User: The target is the anti-sigma factor antagonist from Aeromicrobium: MTQQLTVGVRHEDPFTVIEVAGEIDIDTAPQLRDVVVEVTDAGADRLVFDLSGVTFVDSIGLGVFVLARKKMLLRQGSVAIVAPTRRVVAIFRISGLDELFRLRPTLAAVFADADPAEPA
The starting nanobody, numbered sequentially along the chain, is: QVQLVESGGGLVQPGGSLRLSCAASRSNDNTWETGWYRQAPGKERESVASHLIFGAPNYADSVKGRFTISRDNAKNTVYLQMNSLKPEDTAVYYCTTYDMEELTYSWGQGTQVTVSS

Here is the predicted structure of the unmutated complex.
């Protein structure tokens, strides 16, 4: 039996929020990849991964986020990560991905980044 | 579908150097990880070097300080610089790539490295 991963999608205009819970690894990465492809094909161009329910991510699983970023860059969109736990943040830092993604503790912080009144 | 072709192997004396190349048949913007494995006669295949597209590369303890993985994205080529070669480095060397969209590894056919006095 494969490890459990739950992936939900909801709209918070202009964002598509991908809610992830469980473990992200080689066994579960296809489930997350399929959702990324599905929302991208449906026209999403501002993705937010809410990793509040994520308990584990390995280096193979991290590739799915970089794939998502690549797909969003091709359509001049964006990817943001909600990572409220130190464990998830550390995994991104060890892989060097904290340089590619803005990690925020909450969805509210992600939405605040999109404020057009923010200084350059 | 992506083919990997290793080259640069050969016969070399202990203490010598070789540079292995791994050319991909076409560019692949979805490459997440590149690496080198080796298999000596009668032994299991073992990782030698690996590199996520970001971050620092990883090396087997037996080759640290002697081997360096690098890549040239414009040429779709991964390299393994092997210095201070020892007889125990004798093996067939394979390059690998991992595609983050297909979620699959690709392997080359291998190139022979022989280190003997």
């Amino acid at each position: 039996m494969t490890q459990q991963l739950t992936v939900g999608v909801r709209h918070e205009d202009p964002f598509t929020v991908i809610e992830v819970a469980g473990e992200i690894d080689i066994d579960t990465a296809p489930q997350l990849r399929d959702v990324v492809v599905e929302v991208t094909d449906a026209g999403a161009d501002r993705l937010v991964f809410d990793l509040s329910g994520v308990t584990f991510v390995d280096s193979i699983g991290l590739g799915v986020f970089v794939l998502a970023r690549k797909k969003m860059l091709l359509r001049q969109g964006s990817v943001a990560i909600v990572a409220p736990t130190r464990r998830v943040v550390a995994i991104f830092r060890i892989s060097g991905l904290d340089e590619l993604f803005r990690l925020r503790p909450t969805l509210a912080a992600v939405f605040a980044d999109a404020d057009p009144a923010e200084p350059a | 579908q992506v083919q990997l072709v290793e080259s640069g192997g050969g016969l070399v004396q202990p203490g010598g150097s070789l540079r292995l190349s791994c050319a991909a048949s076409r560019s692949n913007d979805n490459t997440w990880e590149t690496g080198w494995y080796r298999q000596a006669p009668g032994k299991e295949r073992e990782s030698v070097a690996s590199h996520l597209i970001f971050g620092a590369p990883n090396y087997a303890d037996s080759v640290k300080g002697r081997f360096t993985i690098s890549r040239d994205n414009a040429k779709n080529t991964v390299y393994l610089q092997m210095n201070s070669l020892k007889p125990e480095d004798t093996a067939v060397y394979y390059c690998t790539t991992y595609d983050m969209e297909e979620l699959t590894y690709s392997w080359g056919q291998g190139t022979q490295v022989t280190v003997s006095s």

Reply: Every structure and binding outcome here is a prediction, and nothing has been measured.

User: What happens with W32F in the nanobody's CDR1 and L103F in CDR3?

Reply: The calculation disfavors the pair, so the starting design remains the baseline. There, Trp32 hydrogen-bonds to the target's Ser59 backbone and rests against Leu62, Gly63, Val66 and Leu97, while Leu103 meets the target's Ala29, Pro30 and Arg33. The variant has no reliable pose. Phe32 cannot donate that bond and Phe103 may be too bulky, but either could be responsible.

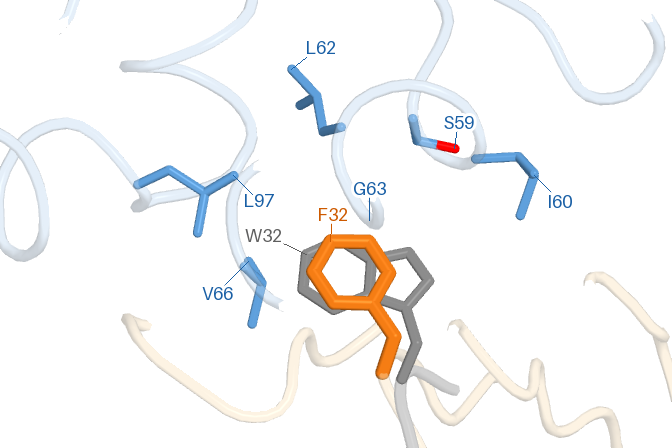
W32F near target Ser59, Leu62 and Val66, with the old side chain gray, the new one orange and target residues blue. Dashes in these pictures mark polar contacts in a single prediction; only those that persist from model to model count as bonds in the text.

User: What about L103V?

Reply: It is expected to help and becomes the baseline. Valine keeps leucine's contacts with the target's Ala29, Pro30 and Arg33, and the binder's Tyr98 now reaches target Ile26. The shorter side chain may let CDR3 settle closer.

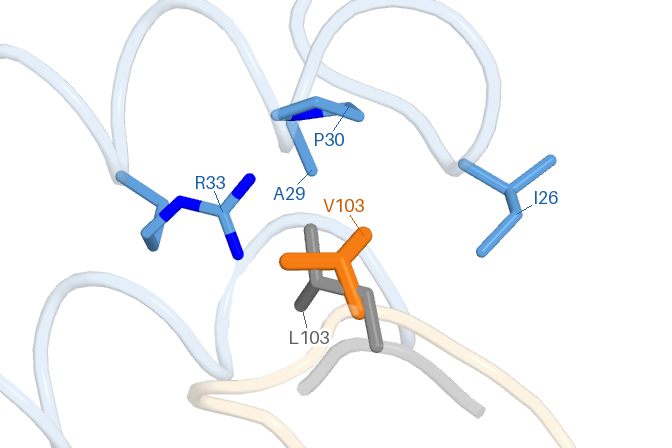
L103V beside target Ala29, Pro30 and Arg33.

User: And N30G with F54P in CDR2?

Reply: Together they are strongly disfavored and are dropped. Asn30 hydrogen-bonds to the target's Lys70, and Phe54 covers its Leu97 and Leu100. The variant cannot be placed with confidence. Glycine removes the bonding group and proline constrains the backbone, though their effects cannot be separated.

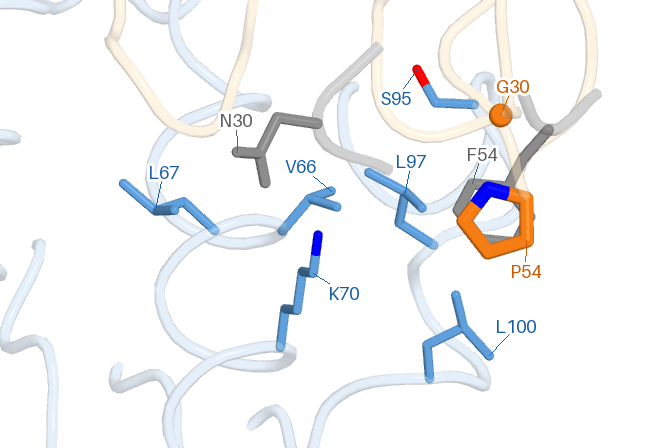
N30G and F54P with target Lys70, Leu97 and Leu100.

User: How does M100Y in CDR3 fare?

Reply: It is expected to hurt badly, so methionine stays. Met100 lies along the target helix at Gly63, Val66 and Leu67, whereas tyrosine yields no dependable pose. A rigid ring probably fits poorly where a flexible, nonpolar chain can adapt.

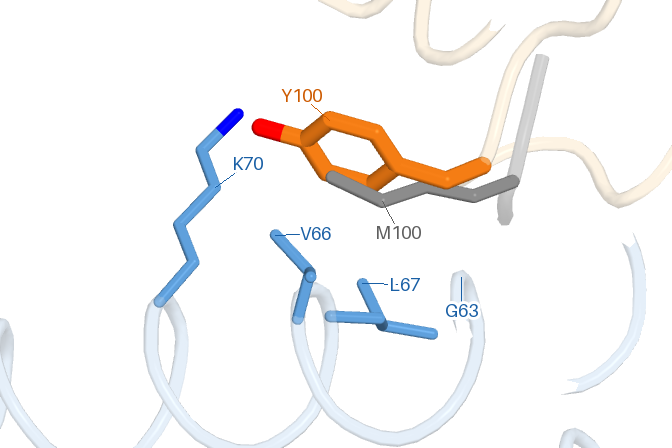
M100Y against target Gly63, Val66 and Leu67.

User: What if CDR3 takes Y98F and Y105F?

Reply: This design is disfavored and is not kept. Phe98 still meets the target's Ile26 and Ile60, and position 105 only grazes them with either ring. The binder's Glu102 even gains a backbone hydrogen bond to target Arg33. The contacts do not explain the decline or show which missing hydroxyl matters.

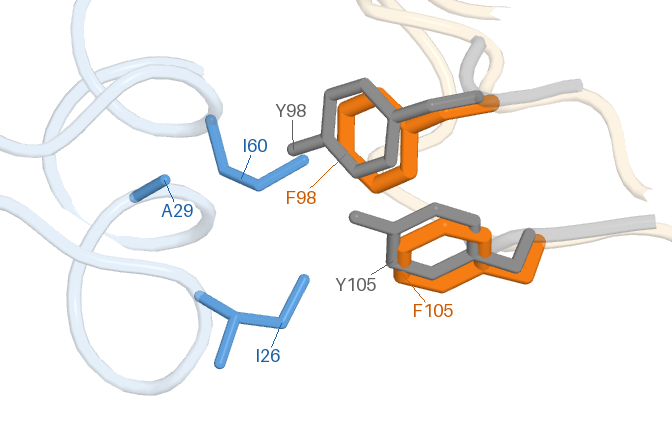
Y98F and Y105F near target Ile26 and Ile60.

User: How about G55V in CDR2 with Y98R?

Reply: The calculation strongly disfavors them, leaving the baseline as it is. Gly55 has no consistent target contact, while Tyr98 leans on the target's Ile26 and Ile60. No trustworthy pose emerges for the variant. A charge beside those isoleucines is a plausible cost, although valine could also strain CDR2.

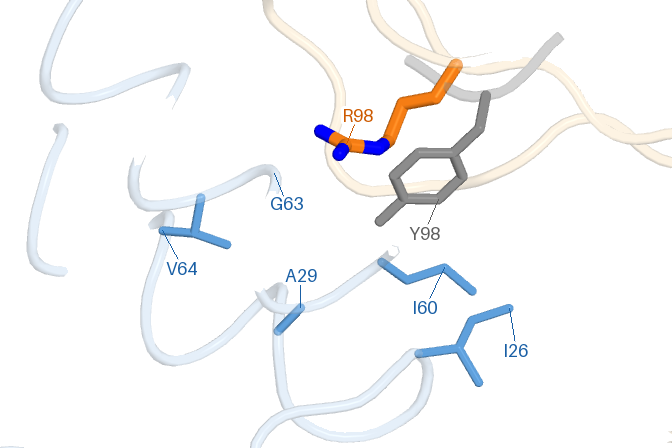
Y98R beside target Ile26 and Ile60.

User: And G55Y with Y98H?

Reply: A large loss is expected, and neither is kept. The pose is uncertain, so the new contacts are unknown. Histidine is smaller and more polar than tyrosine and may cover the target's isoleucines poorly, but the added bulk at 55 could contribute.

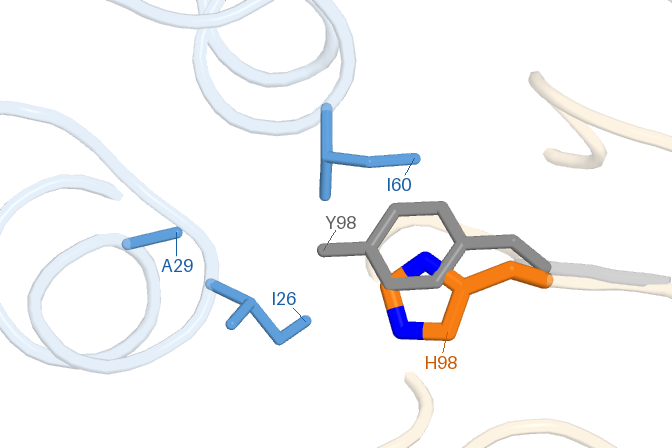
Y98H, laid onto the earlier design's pose, near target Ile26 and Ile60.

User: What does N30W do?

Reply: It is strongly disfavored, so Asn30 stays. Tryptophan gives no convincing pose and removes the amide that bonds to the target's Lys70. This spot seems better suited to a small hydrogen-bond acceptor than to a large ring.

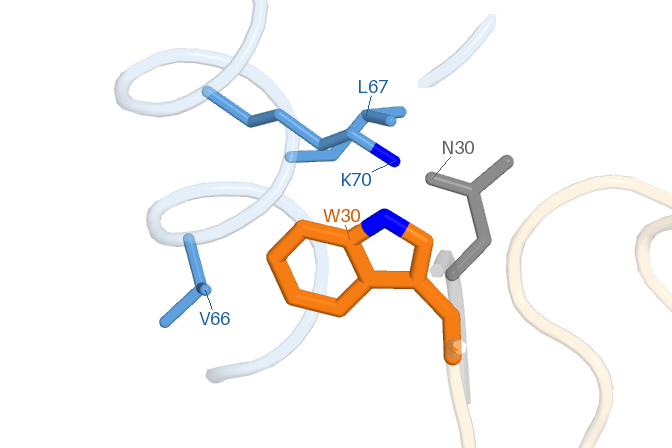
N30W, laid onto the earlier design's pose, near target Val66, Leu67 and Lys70.

User: What about L52R in CDR2?

Reply: Expect it to hurt, so the baseline keeps leucine. Both side chains touch the target's Ser59, and the contacts reveal no cause. Arginine may bring a charge to the interface without finding a partner.

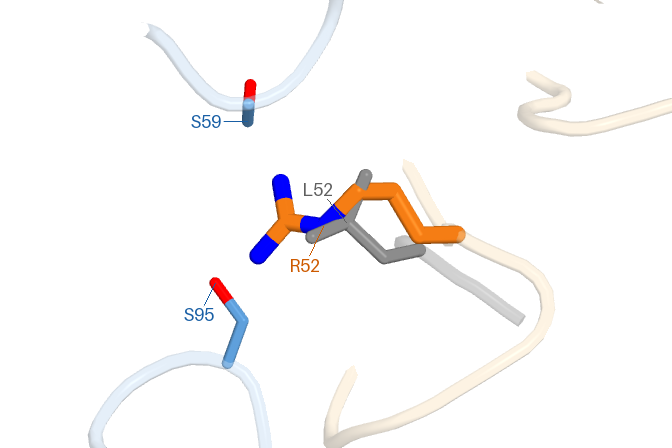
L52R near target Ser59 and Ser95.

User: How does W32Y compare?

Reply: The calculation favors it, and it joins Val103 in the baseline. Tyrosine preserves the hydrogen bond to the target's Ser59 backbone and the contacts with Ile60, Gly63 and Val66. It gives up Leu62 and Leu97, and the binder's Leu52 leaves Ser59. Lost contacts hardly explain a gain, but a smaller ring that still donates the bond may fit more comfortably.

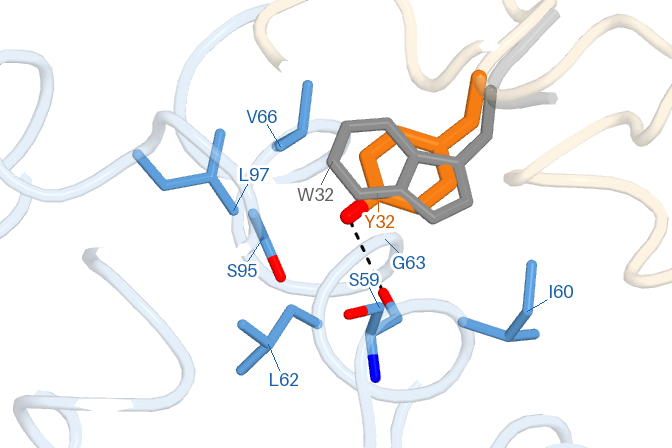
W32Y among target Ser59, Ile60, Gly63 and Val66.

User: And Y98L?

Reply: It is expected to hurt substantially and is discarded. Leucine still touches the target's Ile26 and Ile60, but its neighbors shift. The binder's Met100 trades target Val66 and Leu67 for Val64, and Val103 loses target Ala29. This suggests that tyrosine helps position CDR3, which hydrophobicity alone cannot do.

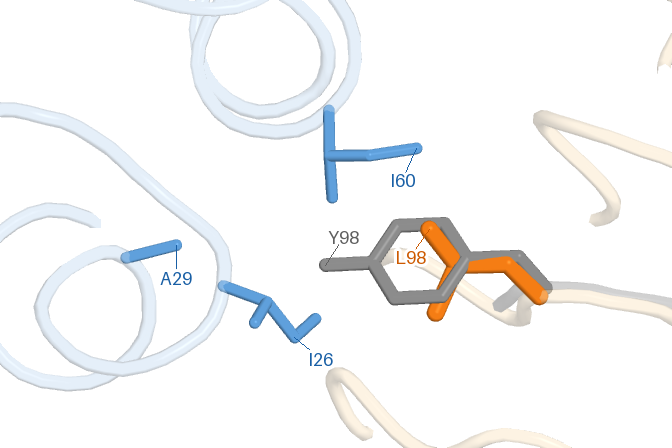
Y98L beside target Ile26, Ala29 and Ile60.

User: What happens with G55R?

Reply: Little change is expected, so Gly55 stays. Glycine only brushes the target's Ser95 and Gly96, whereas arginine rests on Ser95 and hydrogen-bonds to the Ile94 backbone. Immobilizing a long side chain may offset that gain. The tolerance for bulk here hints that position 98 drove the earlier paired losses, without proving it.

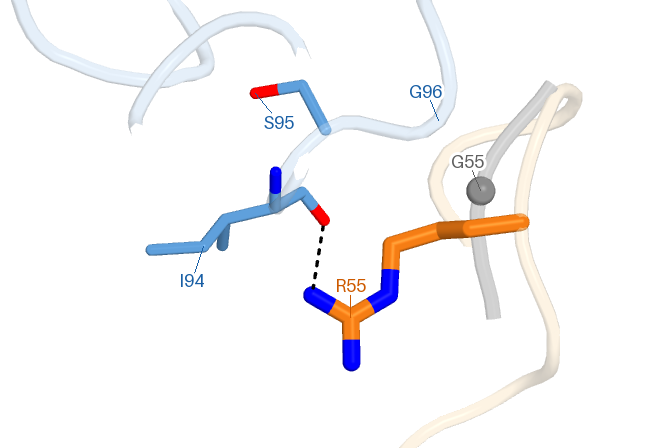
G55R near target Ile94, Ser95 and Gly96.

User: What about M100I?

Reply: The calculation is indifferent, and Met100 remains. Isoleucine meets the same target residues, Gly63, Val66 and Leu67, although the binder's Tyr32 loses target Ile60. Given the tyrosine result, this surface appears to prefer a medium-sized aliphatic side chain.

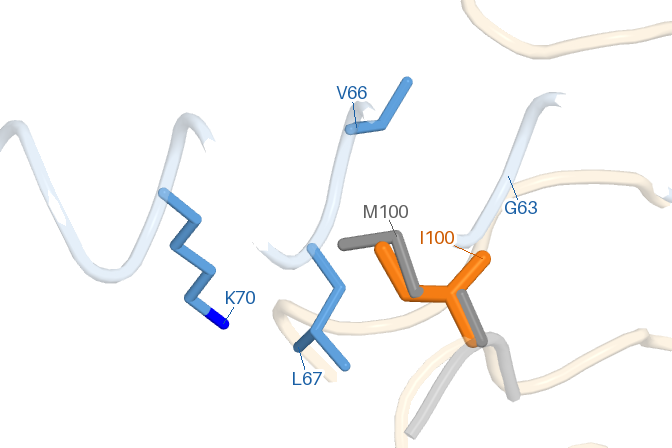
M100I against target Gly63, Val66 and Leu67.

User: And Y98S?

Reply: Serine is heavily disfavored, so tyrosine stays. The variant has no reliable placement. Serine retains a hydroxyl but lacks the ring that spans the target's Ile26 and Ile60, probably leaving a gap beside them.

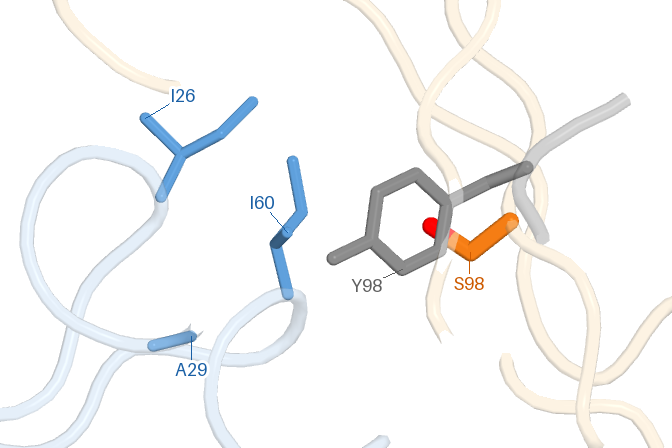
Y98S near target Ile26 and Ile60.

User: How does V103L fare with Tyr32 present?

Reply: Restoring leucine is expected to hurt, and valine is retained. Both touch the target's Ala29, Pro30 and Arg33, but with leucine the binder's Tyr98 loses target Ile26 and Met100 loses target Gly63. The Ile26 contact thus follows valine in both directions, supporting the idea that leucine holds CDR3 slightly away.

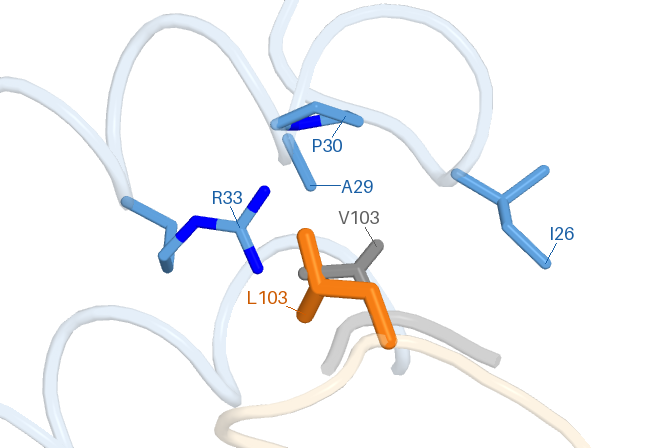
V103L with target Ile26, Ala29, Pro30 and Arg33.

User: What does F54Y do?

Reply: It is expected to make little difference and is not adopted. Either ring lies against the target's Val66, Leu97 and Leu100. The extra hydroxyl seems tolerated, and a new backbone hydrogen bond from the binder's Glu102 to target Arg33 brings no clear advantage.

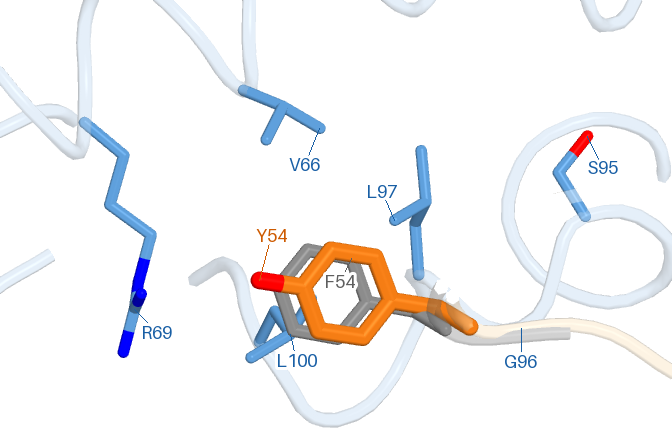
F54Y near target Val66, Leu97 and Leu100.

User: And F54E with P57A, both in CDR2?

Reply: The pair is favored by the calculation and becomes the baseline. Glu54 keeps only the target's Leu100, giving up Val66 and Leu97, and position 57 has no lasting target contact before or after. Meanwhile, the binder's Tyr32 gains packing against target Ser59, Leu62 and Leu97. Removing the phenylalanine ring may make room for Tyr32, or replacing proline may relax the loop, so neither substitution can take sole credit.

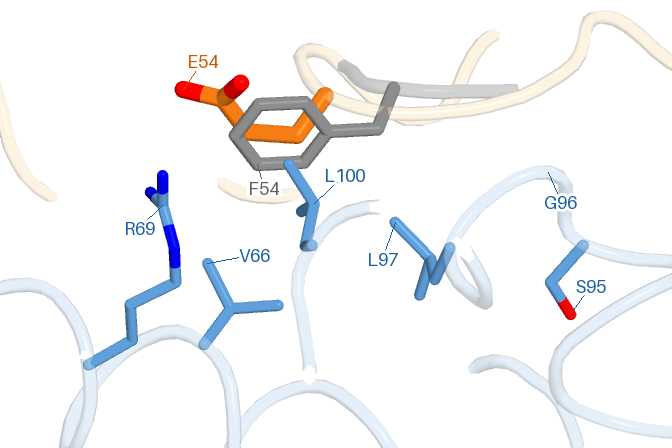
F54E near target Val66, Leu97 and Leu100.

User: Which design is best overall?

Reply: The one carrying W32Y, F54E, P57A and L103V is strongly favored over the start and has a confidently predicted interface. Its sequence is: QVQLVESGGGLVQPGGSLRLSCAASRSNDNTYETGWYRQAPGKERESVASHLIEGAANYADSVKGRFTISRDNAKNTVYLQMNSLKPEDTAVYYCTTYDMEEVTYSWGQGTQVTVSS

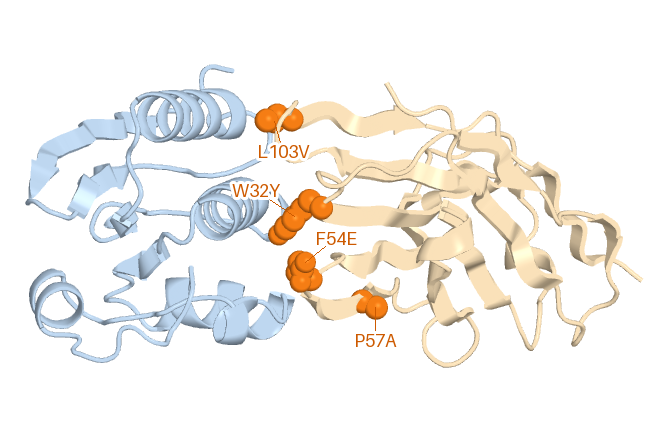
The final complex, with the target pale blue, the binder pale orange and side chains that differ from the start as orange spheres.

User: What does this target want from a binder?

Reply: The predictions favor close packing along the target helix from Ser59 to Leu67, supported by polar contacts. Binder position 32 suits an aromatic that can hydrogen-bond to the Ser59 backbone, with tyrosine preferred to tryptophan. Position 98 suits tyrosine against target Ile26 and Ile60. Methionine or isoleucine at 100 covers target Gly63, Val66 and Leu67, and compact valine at 103 fits target Ala29, Pro30 and Arg33.

Around these, the binder's Asn30 bonds to target Lys70. Glu101, never varied, forms a salt bridge with target Lys71 and a backbone hydrogen bond to Arg33. In CDR2, Leu52 meets target Ser95 and Leu97, and Ala56 pairs backbone to backbone with Ser95. Position 54 need not be aromatic, at least alongside Ala57.

The predictions argue against large rings at 30 or 100, arginine at 52, leucine at 103 and replacing Tyr98, especially with leucine or serine. They also show that an added hydrogen bond need not help, so judge each substitution by how its neighbors sit as well.